The target is a DUF1508 domain-containing protein from Kangiella.

Target sequence: MSKFSVIAGSFPTGAGRFTIRNFTLPGDDNHYLCETVSAQQIDLISNRQSHYQPILEAEANAEALPKLSDKNQAIFLARLKDGRSFVAASDHATFHKILKALEQQTDVALEISSSAA

Starting minibinder: SLLGISEEDLRDFLEQINEMFRRAGIRPLTEEEFRRFLREQAKVLERYGLGGPNLAYNMHRIAMEAVNRVVRRGESAEALPRVFEEVAREAAAA

A model of the two together, with the target as the first chain:
């Protein structure tokens, strides 16, 4: 399963999926629209707290707090070339699938840190 | 694989469509119907210049928008090929 939750950013909060190099993000219109963003539109994926924390703080998103404490989840920022961004939570397998799909792209920064440090 | 799409991605893609259909009270597609749909729509994408190395990407993005329209319009699963071509034609014109 390649599911994630959008918890902050330029897009509505809700369920998303990563399929066939597309991020399918929640839509505004009562869950019937989804926006599809290609991997080629992404210029940064980062799991570093210094990258995603400012976005979470600006939105004061109480729904994000339980996901942030869940060590079975990866929290990451995806930034688009057009300036939009989102913060998402997924299981680690989904996050690694996203990273694997993007590793051959030369125009995306993958800012990945081990949280075990 | 089908059309260069892994079996895992095909399963995810079908699950994605059927989640939307079930929530809307629309009957879900079988795997056989889905695979036939993809093969048929690949020909549509080629006709509109949306094939080639981006075929799988275009297939997914256009199919999901077509599913959105079928759901919003209250149509049935049988409308999906017609609505797919509608979206493909618009995508090619943009």
């Amino acid at each position: 399963m390649s599911k994630f939750s959008v918890i902050a950013g330029s897009f509505p909060t809700g369920a998303g999926r990563f399929t066939i190099r597309n991020f399918t993000l929640p839509g505004d219109d009562n869950h019937y629209l989804c926006e599809t963003v290609s991997a080629q539109q992404i210029d940064l994926i980062s799991n570093r707290q210094s990258h995603y924390q400012p976005i979470l703080e600006a939105e004061a998103n109480a729904e994000a707090l339980p996901k942030l404490s869940d060590k079975n989840q990866a929290i990451f920022l995806a930034r688009l070339k057009d300036g939009r961004s989102f913060v998402a939570a997924s299981d680690h397998a989904t996050f690694h699938k996203i990273l694997k799909a993007l590793e051959q792209q030369t125009d995306v920064a993958l800012e990945i840190s081990s949280s075990a440090a | 694989s089908l059309l260069g799409i892994s079996e895992e991605d095909l399963r995810d893609f079908l699950e994605q469509i059927n989640e939307m259909f079930r929530r809307a009270g629309i009957r879900p597609l079988t795997e056989e119907e889905f695979r036939r749909f993809l093969r048929e729509q690949a020909k549509v994408l080629e006709r509109y210049g949306l094939g080639g190395p981006n075929l799988a990407y275009n297939m997914h993005r256009i199919a999901m928008e077509a599913v959105n329209r079928v759901v919003r319009r209250g149509e049935s699963a049988e409308a999906l090929p017609r609505v797919f071509e509608e979206v493909a034609r618009e995508a090619a014109a943009a």

All structures and binding changes described here come from computer predictions, not from experiments.

What does I5K+E8M do? Binder I5, in a loop, rests against target I20, while E8 in helix 1 grazes target K97.

Result: Predicted affinity is lower, and no reliable binding pose emerges. Lysine may be a poor partner for the nonpolar I20, though either substitution could be responsible.

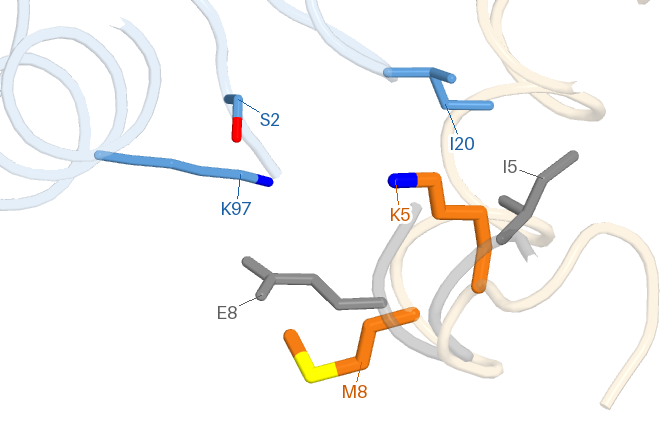
I5K+E8M near target I20 and K97, with old side chains gray, new ones orange and target residues blue. Each close-up shows one of several predicted models, with close polar atoms joined by dashes; only those that persist from model to model count as bonds in the text.

How does E15I fare? In helix 1, E15 lies against target M1 and forms a salt bridge with target R17.

Result: Predicted affinity is about the same, and the parent sequence stays. Isoleucine only brushes both residues, while binder R23 picks up target Y32. This salt bridge appears dispensable.

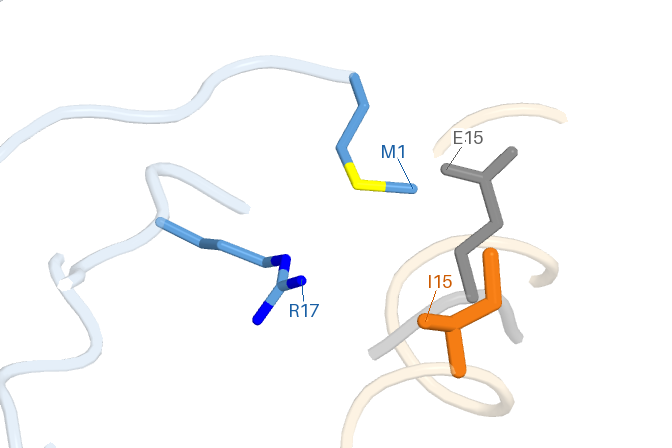
E15I with target M1 and R17.

What about R23K+R72S? R23 in helix 1 has no lasting target contact, and R72 in helix 3 leans on target Y32.

Result: The mutant scores level with the parent sequence and is not kept. K23 meets Y32, adding a backbone hydrogen bond, while S72 skims target L33. The two changes may offset each other.

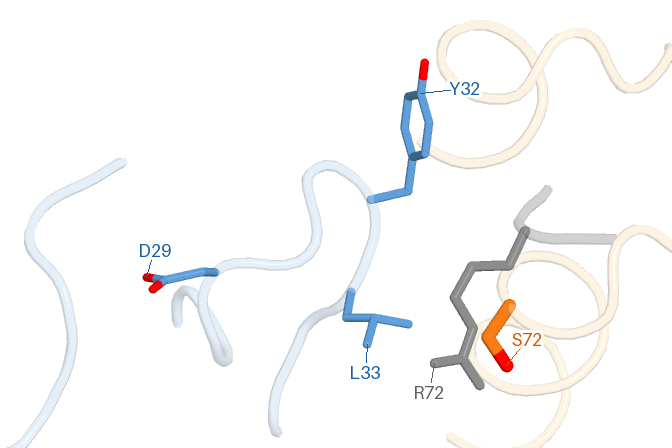
R72S beside target D29, Y32 and L33.

What follows from E19Q+R61V? Binder E19 pairs with the charge of target R17, and R61 in helix 3 lightly touches target N22 and T36.

Result: Little change is predicted, so the parent sequence stands. Q19 keeps hold of R17 through a hydrogen bond, which may be enough, and V61 is as loosely engaged as the arginine.

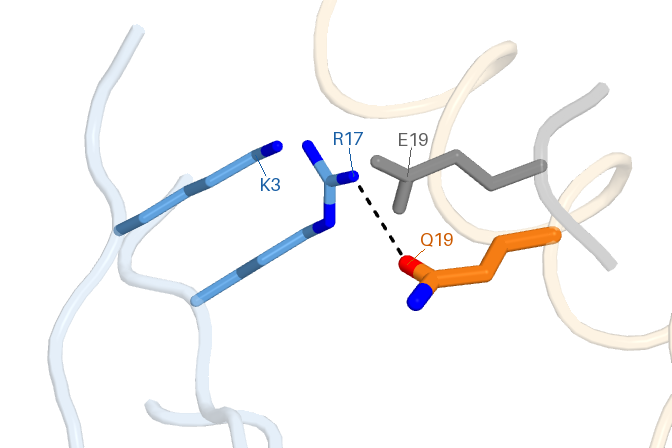
E19Q with target K3 and R17.

How does E8D+F13R compare? Both sit in helix 1, E8 just reaching target K97 and F13 pressing on target I20.

Result: This is a predicted loss, with no dependable pose. Putting a charge against I20 is a plausible cause, but its effect cannot be separated from that of E8D.

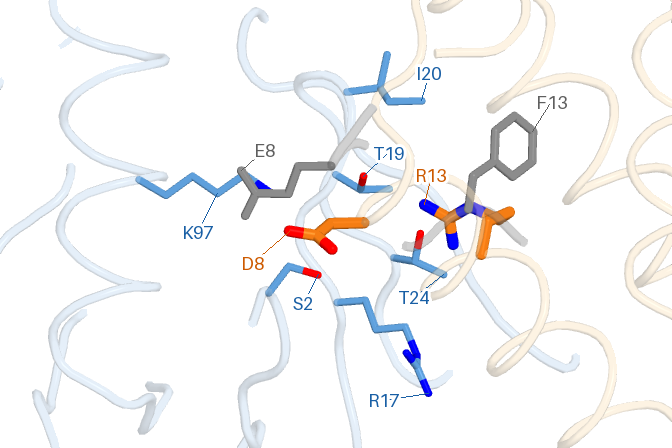
E8D+F13R with target residues including R17, T19, I20 and K97.

What happens with H60F+R61Q? In helix 3, H60 contacts target T19 and I20 and hydrogen-bonds to target N22, which R61 only grazes.

Result: Predicted affinity is higher, and this becomes the parent sequence. F60 covers T19, I20, N22 and target T36, while Q61 takes over hydrogen bonding to N22. Binder Q16 also gains a hydrogen bond to T19. The pair may divide the work well, with a nonpolar ring for packing and an amide for the polar partner.

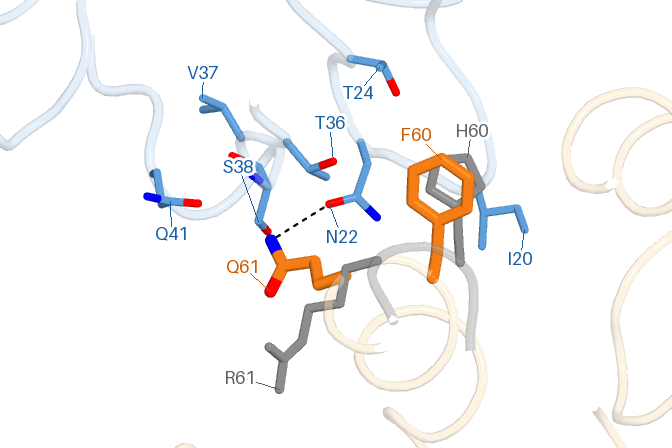
H60F+R61Q among target I20, N22, T24 and T36.

What is the effect of D12Y+N68T? D12 in helix 1 forms a salt bridge with target R17 and a hydrogen bond with target T19. N68 in helix 3 touches target L33 and hydrogen-bonds to the backbone of target C34.

Result: A large loss is predicted, and the pose becomes uncertain. Tyrosine cannot supply the aspartate's charge, which may matter, although N68T could contribute.

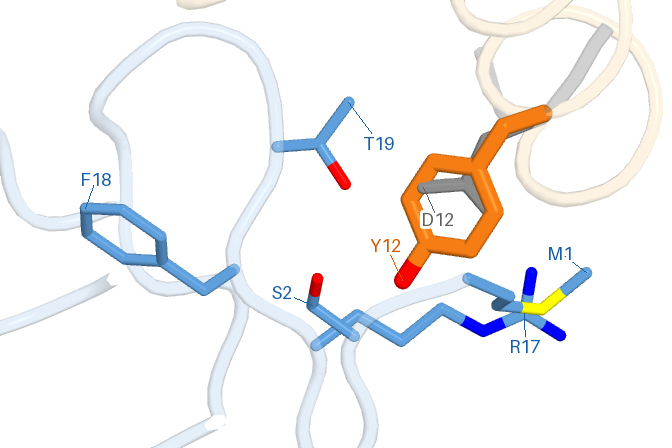
D12Y, laid onto the parent sequence's pose, near target M1, R17 and T19.

How does F13N+Y57F turn out? F13 sits against target I20, and Y57 in helix 3 against target R21.

Result: It scores below the parent sequence. F57 contacts target R21, N22 and S38, but N13 has no stable partner, and binder Q16 loses its hydrogen bonds to target T19 and T24. Less nonpolar cover for I20 may be the cost.

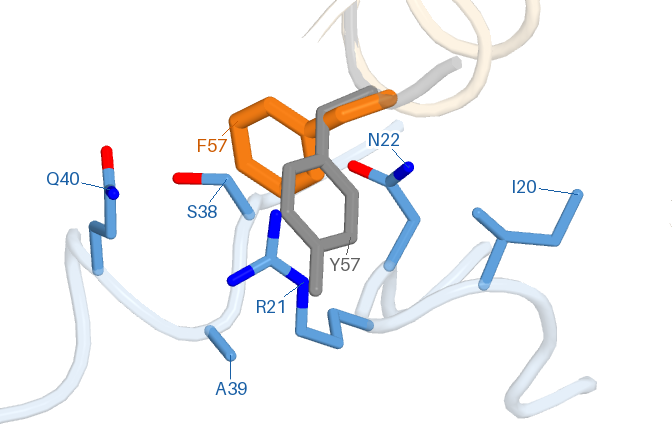
Y57F with target R21, N22 and S38.

And F60W+N68Q? F60 lies across target T19, I20, N22 and T36, while N68 hydrogen-bonds to the target C34 backbone.

Result: The pair is expected to hurt binding badly. W60 keeps the same neighbors, Q68 touches target L33 and C34 without the hydrogen bond, and binder M20 loses C34. Both side chains are larger, so crowding is possible.

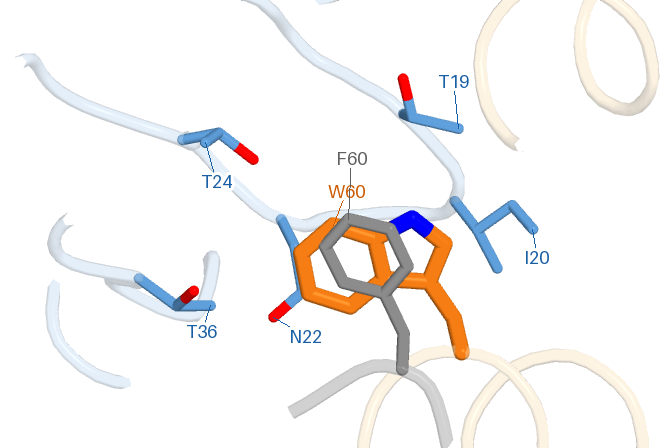
F60W against target T19, I20, N22 and T36.

What does E8M+D9Q change? In helix 1, E8 now hydrogen-bonds to the backbone of target M1, and D9 rests on target I20.

Result: Predicted affinity falls. M8 contacts M1 without that bond, and Q9 only skims target T19 and I20. Either the weaker contacts or the removal of negative charge could explain it.

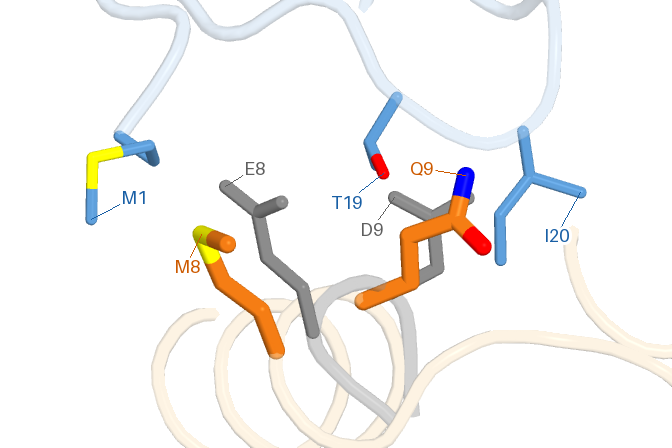
E8M+D9Q near target M1, T19 and I20.

Where does E15R+Q61E lead? E15 contacts target M1 and forms a salt bridge with target R17, and Q61 hydrogen-bonds to target N22.

Result: The mutant scores far below the parent sequence and has no trustworthy pose. Since isoleucine was tolerated at 15, repulsion from R17 is likelier than the missing salt bridge, but E61 may also be at fault.

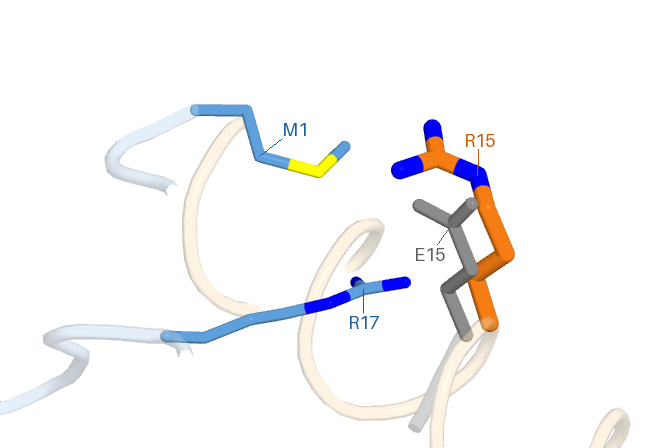
E15R, laid onto the parent sequence's pose, beside target M1 and R17.

What does N68W do alone? The asparagine touches target L33 and hydrogen-bonds to the backbone of target C34.

Result: A loss is predicted. Tryptophan still meets L33 but no longer engages C34, perhaps because it is too bulky to settle there.

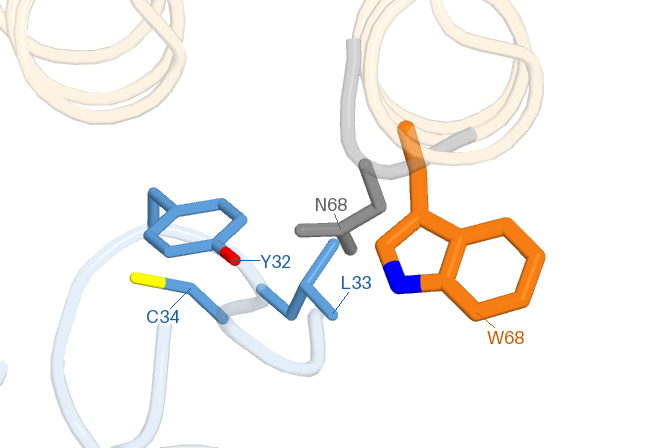
N68W with target Y32, L33 and C34.

How about F60T? The ring spans target T19, I20, N22 and T36.

Result: Predicted affinity is much lower, with no convincing pose. Threonine is probably too small to cover this surface, and as a lone substitution it points to 60 as a key position.

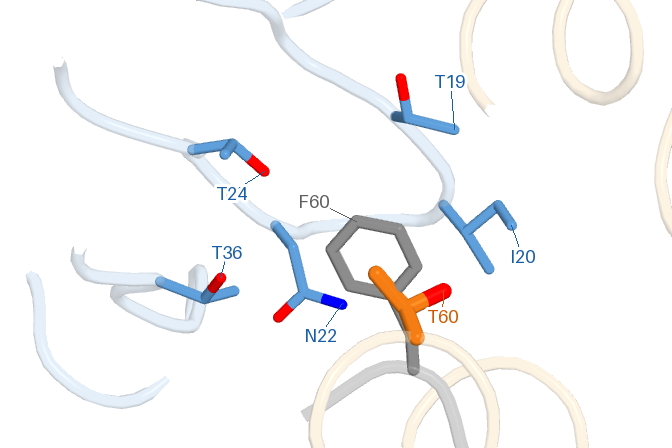
F60T facing target T19, I20, N22 and T36.

What comes of I5G+Q61H? Binder I5 contacts target I20, and Q61 hydrogen-bonds to target N22.

Result: The prediction is a steep loss. G5 makes no lasting contact, H61 merely brushes N22 and target T36, and binder Y57 slips off target R21. Lost packing and the lost hydrogen bond may both count.

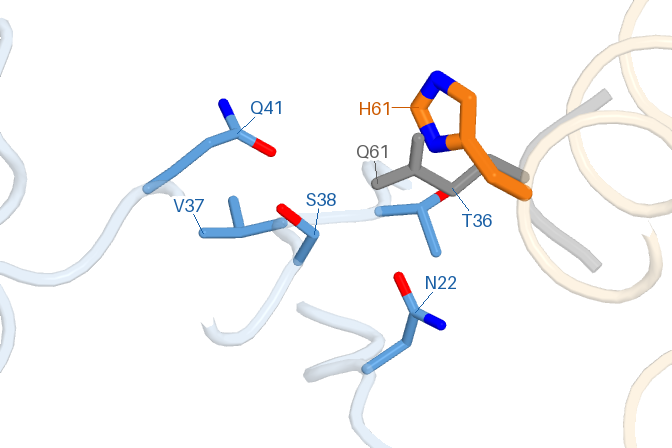
Q61H near target N22, T36 and Q41.

How does R23H+Y57E perform? R23 in helix 1 now rests on target Y32, and Y57 in helix 3 on target R21.

Result: A large predicted gain makes this the parent sequence. H23 stays on Y32, while E57 adds a salt bridge to R21 and a hydrogen bond to target S38. Matching the arginine's charge is the likely reason, though neither substitution is tried alone.

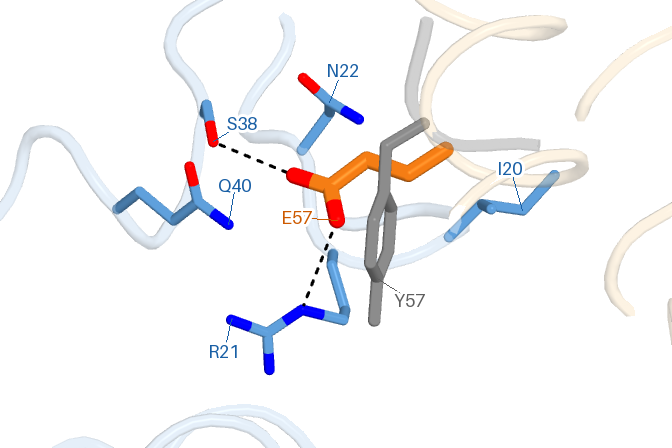
Y57E with target R21, N22, S38 and Q40.

What does N68V do? N68 still touches target L33 and hydrogen-bonds to the target C34 backbone.

Result: It is expected to help binding and is kept. Valine only grazes C34. Elsewhere, binder E57 trades its hydrogen bond to target S38 for a backbone one with target N22, and the salt bridges from binder D9 and E15 to target K97 and R17, respectively, disappear. These contacts do not clearly explain the gain; a compact nonpolar residue may simply fit better.

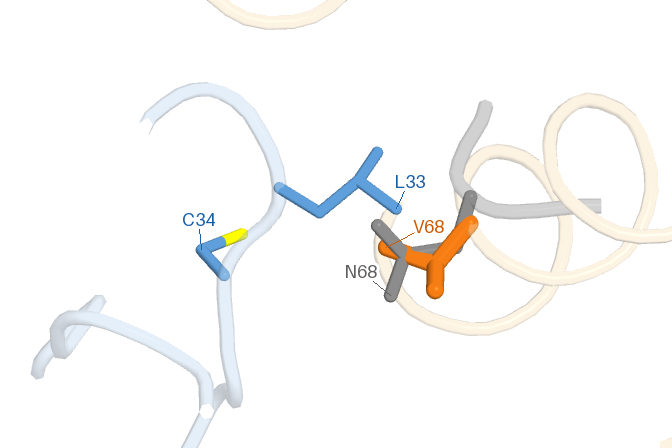
N68V beside target L33 and C34.

The best design carries R23H+Y57E+F60 and Q61 from H60F+R61Q, together with N68V. It has a confidently modelled interface and scores far above the start.

Final sequence: SLLGISEEDLRDFLEQINEMFRHAGIRPLTEEEFRRFLREQAKVLERYGLGGPNLAENMFQIAMEAVVRVVRRGESAEALPRVFEEVAREAAAA

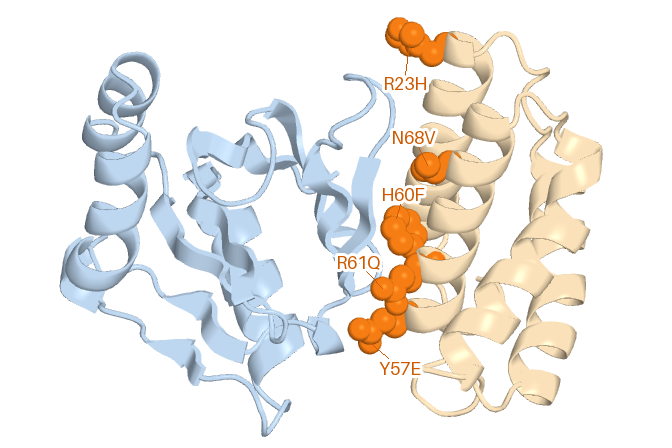
The final complex, with the target pale blue, the binder pale orange and side chains that differ from the start as orange spheres.

What does this target want from a binder? In helix 3, the predictions favor phenylalanine at 60 over target T19, I20, N22 and T36, glutamine beside it at 61, glutamate at 57 facing target R21, and valine at 68. In the final model, Q61 hydrogen-bonds to target Q41, and E57 also reaches the backbone of target A39 and Q40.

Elsewhere they favor keeping nonpolar I5 and F13 on target I20, and acidic D12 at target R17, though these positions are only changed in pairs. Binder Q16 hydrogen-bonds to target T19 and T24, and binder M20, H23 and V71 cover the target stretch from Y32 to C34. Positions 15 and 19 appear able to give up their charge.

The predictions argue against threonine at 60 and tryptophan at 68. Less certainly, they disfavor polar residues or glycine in place of I5 and F13, stripping the acids from 8 and 9, and a positive charge facing target R17.